Q: The target is the Streptococcus ribonuclease P protein component: MKKTHRVKSDKDFKAIFDYGKSAANRHFVLYYLDKNYPHYRVGLSVSKKLGNAVVRNNIKRKIRHAFMELSQDIDHKDYVIIARKGVENLDYQAIKKNMIHVFSIAKCYSKKG

The starting minibinder is: EEELIRKAIAEHEFEGFKDYEYFVRKMKKFERKYAKQGKSLEERFGDDPEELMIAFLESLPKQ

This is the structural model for those sequences.
Amino acid sequence: MKKTHRVKSDKDFKAIFDYGKSAANRHFVLYYLDKNYPHYRVGLSVSKKLGNAVVRNNIKRKIRHAFMELSQDIDHKDYVIIARKGVENLDYQAIKKNMIHVFSIAKCYSKKG
Amino acid sequence: EEELIRKAIAEHEFEGFKDYEYFVRKMKKFERKYAKQGKSLEERFGDDPEELMIAFLESLPKQ
């Protein structure tokens, strides 16, 4: 995932938490905030309870890859996604499916047919 | 309690976010709101700081 697609500053995180909206499903909490950018940005949070650093980095890699594959189908907003307990047991396709679901709850997902 | 609050925040990694005290301040407001409902964060989440952090994060857009 390109550095320009990552939320990396305290200011940008605070704006999302202070002014954004949220949606949740069994596996994810998703924050989203409208910004006038030509692309999405994403900040990740993975609980230490999900596993050791290797396991958590694997989860992060799968989430980032799913964002890249979904990029044309999601709104261009700032996002923070929080992985909940249980995500560590999901394969990539299940992660992607659950991400589509939480984006749909947030009304940020539009599959181009 | 502040110790529980700080434990809850420490359970999660937000890549690139460094203002830990922001979360402490927000979580103290969440605690006060919770107490007004006759509830205690220590009683509800004392054994599970990670669940406290999730509950707090789900509550933020409502504040």

A: No binder here has been made or tested; all structures and binding effects are predictions.

Q: In the binder's loops, F17 rests on target D10, F13 and K14, while D19 and D48 pair with target K14 and K49. What is the expected effect of F17→V, D19→E and D48→N?

A: Much weaker predicted binding, with no reliable pose. Losing aromatic surface and a charge pair may contribute. The start remains the working design until a candidate improves on it.

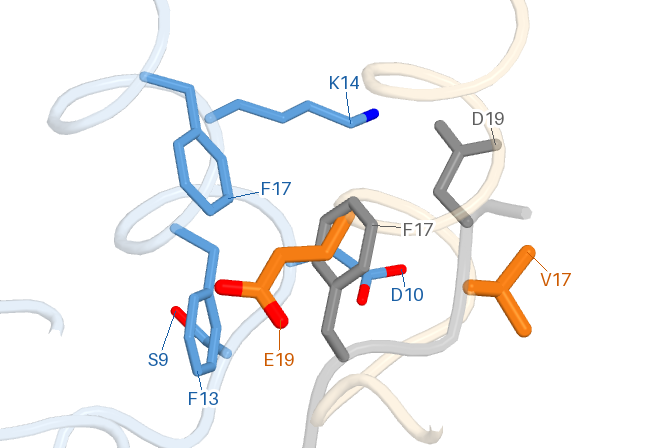
D19→E and F17→V overlaid on the earlier pose, old side chains gray and new orange, with target D10, F13 and K14 in blue. The close-ups each come from a single predicted structure, whose polar contacts are dashed; only those that persist from model to model count as bonds in the text.

Q: Binder strand residue E13 pairs with target R56 and K60; in helix 4, E50 touches target S47 and K49, and L57 target Y31 and I82. Which way does binding move with E13→D, E50→K and L57→P?

A: Sharply downward in the prediction, leaving the pose uncertain. Proline probably disrupts the helix, and lysine may repel target K49.

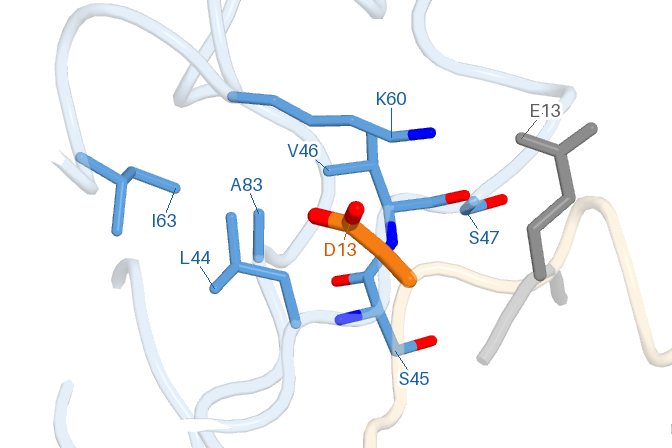
E13→D on the earlier pose, near target S45 and K60.

Q: Binder loop residue E15 pairs with target K60 and R64, E58 with target R84, and L60 touches target F17 and Y31. Is a candidate with E15→S, E58→F and L60→Y stronger or weaker?

A: Predicted weaker, without a dependable pose. Removing salt bridges is one plausible cost.

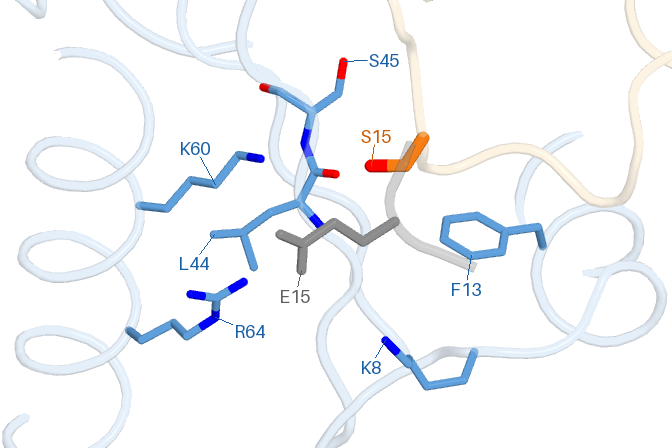
E15→S on the earlier pose, near target K60 and R64.

Q: In binder helix 1, I9 lacks steady contacts and A10's backbone bonds to target K48; strand residue H12 meets target S45 and S47. What should I9→V, A10→E and H12→M do?

A: Little is expected to change, so they are dropped. Binder M12 keeps target S47 but loses the S45 hydrogen bond, perhaps offset by contacts gained in helix 4.

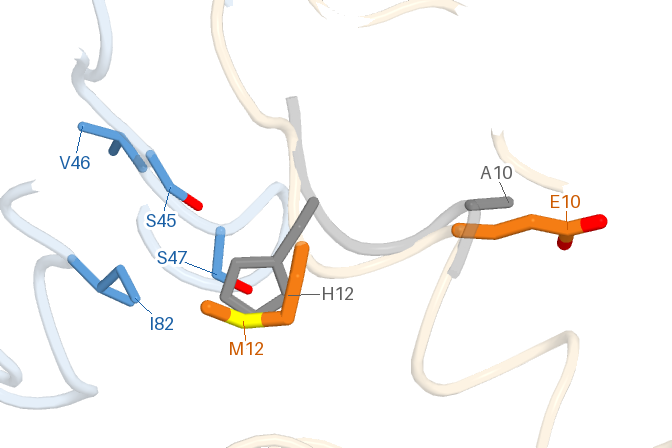
H12→M and A10→E, with target S45, S47 and I82.

Q: Binder I54, in helix 4, lies against target R84. Where does binding go with I54→T plus E15→K, E50→Q and L60→V?

A: Far downward, as modelled, with no settled placement. Lysine at binder position 15 would likely repel target K60 and R64.

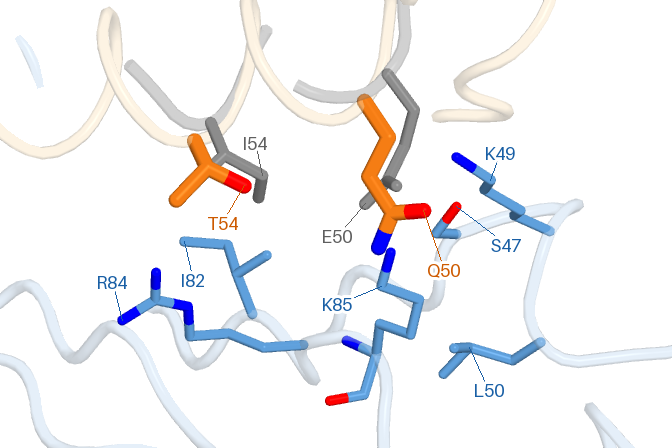
E50→Q and I54→T on the earlier pose, near target K49 and R84.

Q: Binder strand residue F14 nestles among target F13, F17, V80 and I82. Stronger or weaker with F14→V and F17→Y?

A: Predicted weaker, and the geometry is uncertain. Valine probably underfills that hydrophobic patch, though tyrosine may also matter.

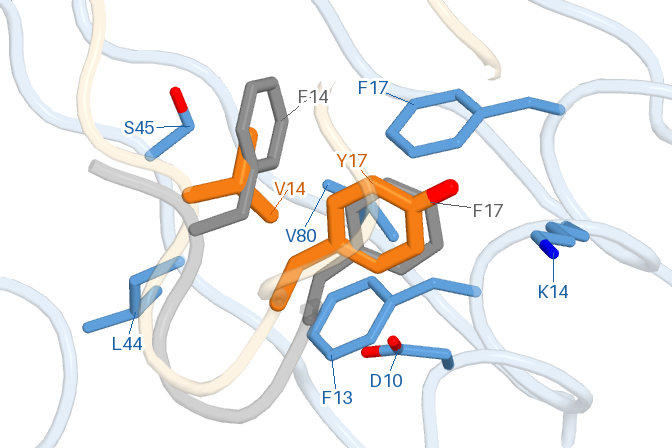
F14→V and F17→Y, with target F13, K14 and F17.

Q: What is expected from F14→R, E15→R and D19→A, at binder positions facing that patch, target K60 and R64, and target K14, respectively?

A: Greatly diminished predicted binding, with no trustworthy pose. The arginines likely put positive charge against both nonpolar and basic surfaces.

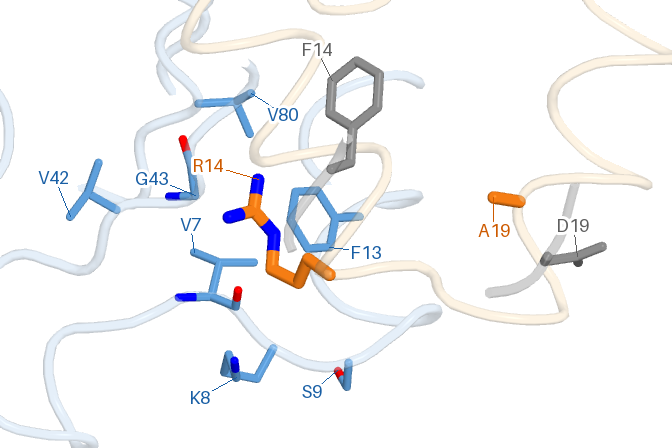
F14→R and D19→A on the earlier pose, with target F13 and V80.

Q: Which direction with E13→W, F14→S and D19→Y, replacing the binder's partners for target R56, the hydrophobic patch and K14?

A: Steeply downward in the prediction. No clear pose emerges, plausibly because salt bridges and aromatic packing disappear together.

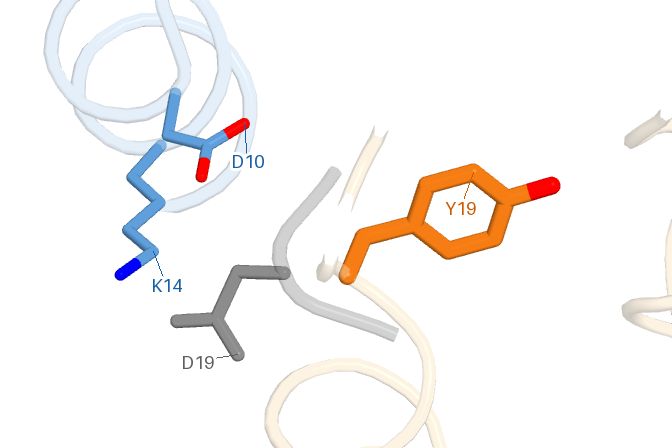
D19→Y on the earlier pose, beside target D10 and K14.

Q: Binder loop residue G16 grazes target K8 to D10 and F13; P61, in helix 4, touches target K21, S22 and Y31. Stronger or weaker with G16→Y, F17→Y and P61→L?

A: Computed to be weaker, with contacts unresolved. The loop may lack room for tyrosine in place of glycine.

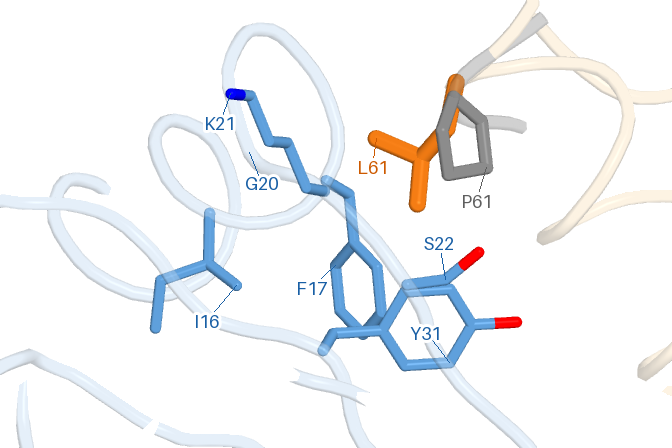
P61→L, with target K21, S22 and Y31.

Q: Binder Y22, in helix 2, covers target K14 and F17 and hydrogen-bonds to target D18. What should Y22→I do alongside A10→E and E13→N?

A: Binding is expected to fall greatly, with no reliable arrangement. Asparagine cannot form E13's salt bridges, and isoleucine may cover less surface.

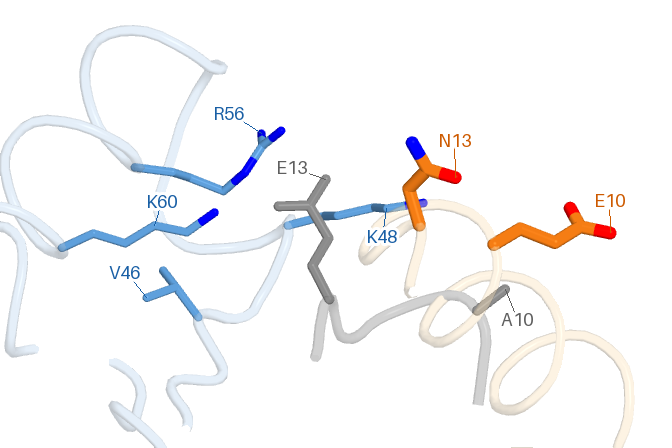
E13→N and A10→E on the earlier pose, near target K48, R56 and K60.

Q: Where does binding move with H12→E, beside target S45 and S47, and E15→Y, beside target K60 and R64?

A: Far downward, by prediction, without a firm pose. Every candidate replacing binder E15 so far has suffered, suggesting its charge matters, though none isolates it.

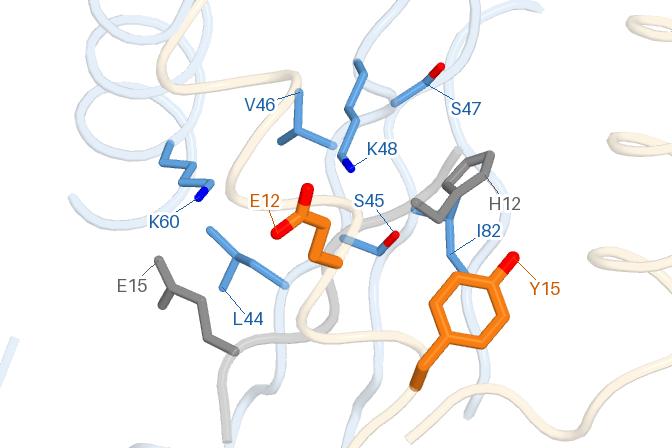
E15→Y and H12→E on the earlier pose, near target S45, S47 and K60.

Q: Binder E50 touches target S47 and K49, and P61 target K21, S22 and Y31. Stronger or weaker with E50→Y and P61→G?

A: Predicted stronger, making this the working design. Y50 keeps those neighbors, leans on target K85 and hydrogen-bonds to its backbone. G61's backbone bonds to target S22 and Y31. Either the ring's reach or glycine's closer approach could explain the gain.

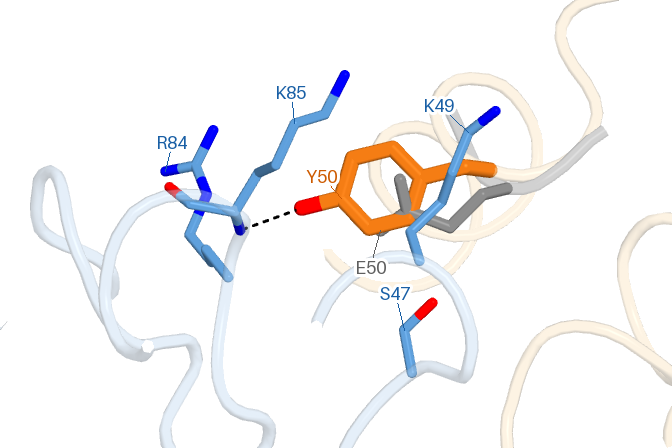
E50→Y, with target S47, K49 and K85.

Q: Nearby, binder E51 grazes target K85 and I54 touches target R84. What is expected of Y50→L, E51→D and I54→E?

A: Diminished predicted binding. D51 and E54 gain salt bridges to target K85 and R84, but L50 retains only packing against K85. The charges apparently cannot replace the ring's broader contact.

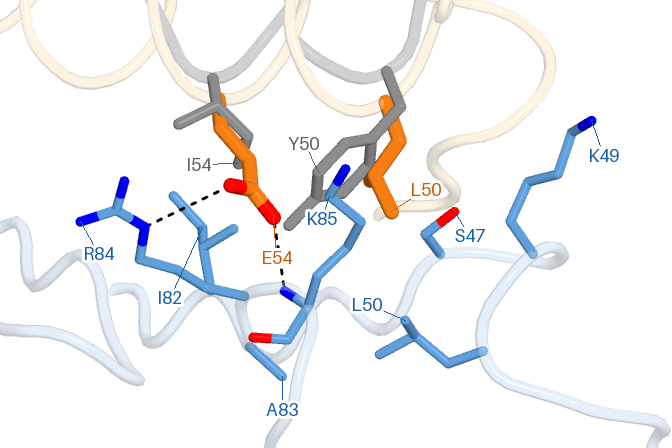
Y50→L and I54→E, with target K49, R84 and K85.

Q: Binder F23, in helix 2, and L60 touch target F17, while K26 pairs with target D18. Which direction with F23→N, K26→R, Y50→D and L60→Y?

A: Sharply downward, as computed, with placement uncertain. Stripping aromatic packing from separate parts of the interface may be responsible.

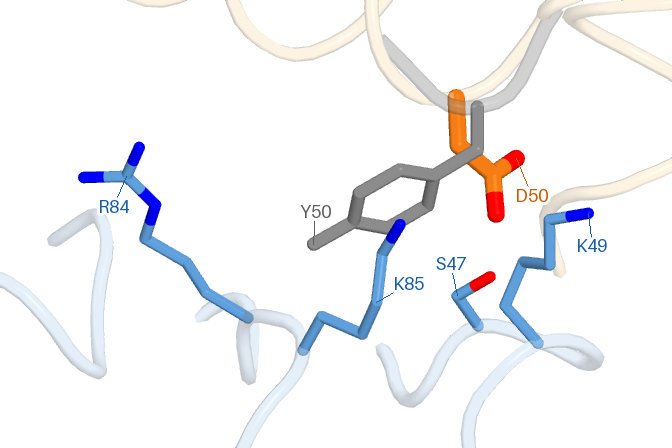
Y50→D on the earlier pose, near target S47, K49 and K85.

Q: In binder helix 2, R25 sits near target K14 and M27 has no lasting contact; E58 pairs with target R84. Stronger or weaker with R25→E, M27→I and E58→L?

A: Predicted stronger, and all are kept. L58 trades the salt bridge for nonpolar contact with target V29, while E25 and I27 make no steady contact. The new packing and relief of repulsion from K14 may both help.

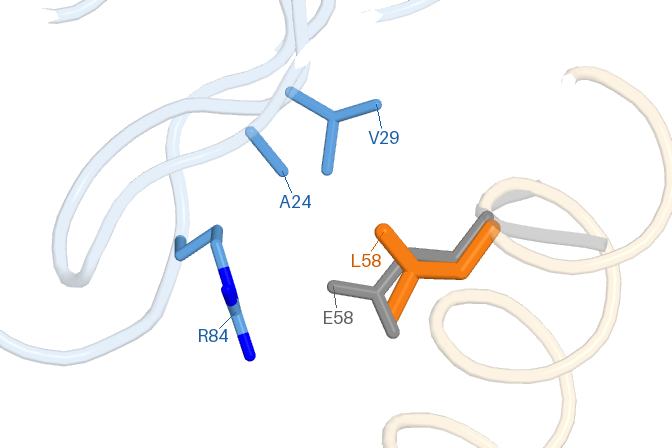
E58→L, with target A24, V29 and R84.

Q: Binder A10 now only brushes target K48, K62 brushes target S22, and K36, in helix 2, has no stable partner. What should A10→D, K36→R and K62→Q do?

A: No appreciable effect is expected, so the working design stands. D10 gains a salt bridge and backbone hydrogen bond to target K48, perhaps balanced by binder L57 losing its packing against target Y31.

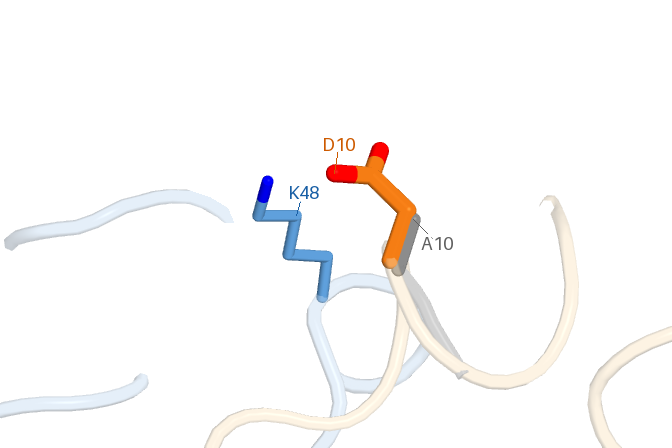
A10→D, beside target K48.

Q: Binder E42, in helix 3, lacks steady contacts; Y50 spans target S47, K49 and K85, and G61 bonds to target Y31. Which way with E42→K, Y50→E and G61→P?

A: Downward, in the prediction. E50 loses target K85 and P61 holds no steady contact, supporting the earlier tyrosine and glycine mutations without separating them.

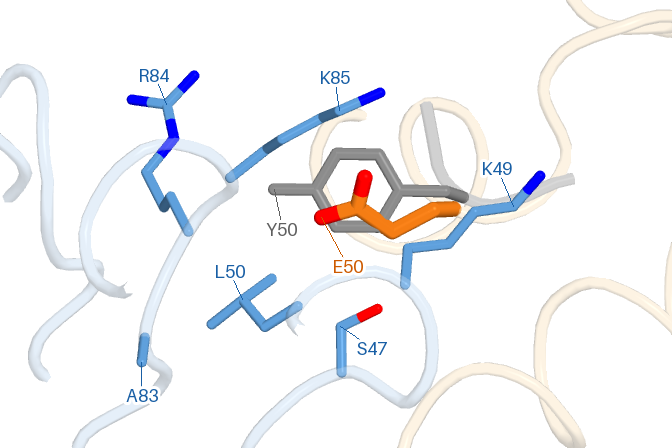
Y50→E, with target S47, K49 and K85.

Q: Binder H12 touches target S47, and the backbones of loop residue K18 and of G61 bond to target D10 and Y31. Stronger or weaker with H12→Q, K18→N and G61→Y?

A: Neither; predicted binding is similar, and they are not kept. Q12 bonds to target S45, N18 preserves the backbone bond, and Y61 lies on target S22 and A23. Losses elsewhere, including binder E13's bond to S45, may cancel the gains.

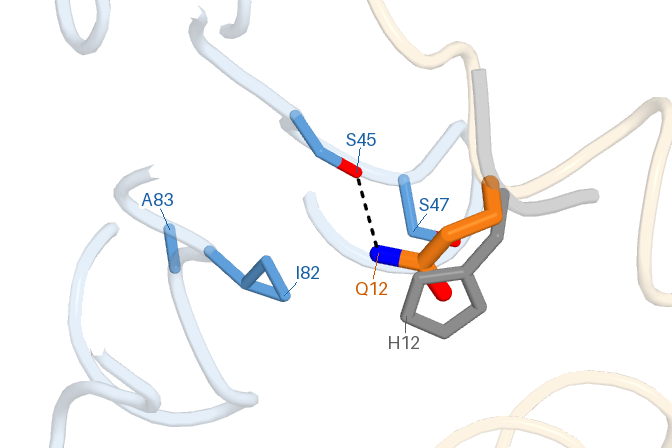
H12→Q, with target S45, S47 and I82.

Q: Binder H12 touches target S47, Y22 bonds to target D18, L60 rests on target F17, and K28, in helix 2, has no steady partner. What is expected from H12→F, Y22→F, K28→R and L60→N?

A: Enhanced predicted binding, so all carry forward. F12 reaches target V46, S47 and I82, and F22 keeps its packing without the hydrogen bond. N60 bonds to target Y31 and the backbone of target F17, while R28 stays unengaged. Broader packing and the new hydrogen bonds are plausible contributors.

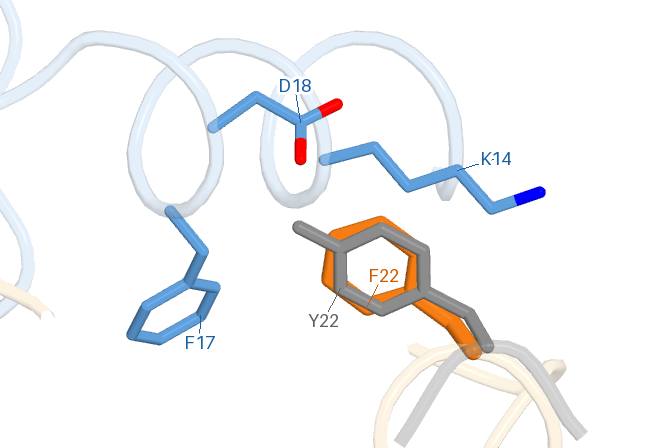
Y22→F, with target K14, F17 and D18.

Q: Which design is best overall?

A: This one, predicted to bind far better than the start, carrying H12→F, Y22→F, R25→E, M27→I, K28→R, E50→Y, E58→L, L60→N and P61→G: EEELIRKAIAEFEFEGFKDYEFFVEKIRKFERKYAKQGKSLEERFGDDPYELMIAFLLSNGKQ

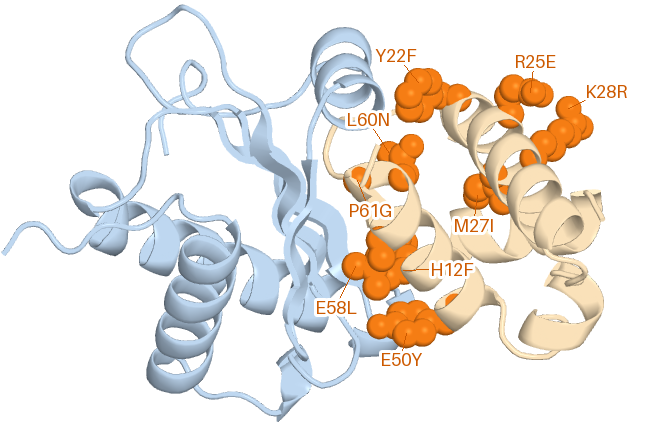
The final complex, target pale blue and binder pale orange, with side chains changed from the start as orange spheres.

Q: What does this target want from a binder?

A: The predictions favor a binder strand bonded along target L44 to V46, with phenylalanines at 12 and 14 against target I82 and glutamates at 13 and 15 facing target R56, K60 and R64. Binder aromatics at 17, 22 and 23 cover the target's F13 to D18 helix, flanked by salt bridges from binder D19 and K26. In binder helix 4, they favor tyrosine at 50, aliphatic residues at 54, 57 and 58, asparagine at 60 and glycine at 61.

They disfavor positive charge facing the target's basic residues, replacing the aromatic anchors with smaller side chains, and proline at 57. Extra salt bridges do not guarantee a gain. Because the mutations come in groups, each single-position preference remains an inference.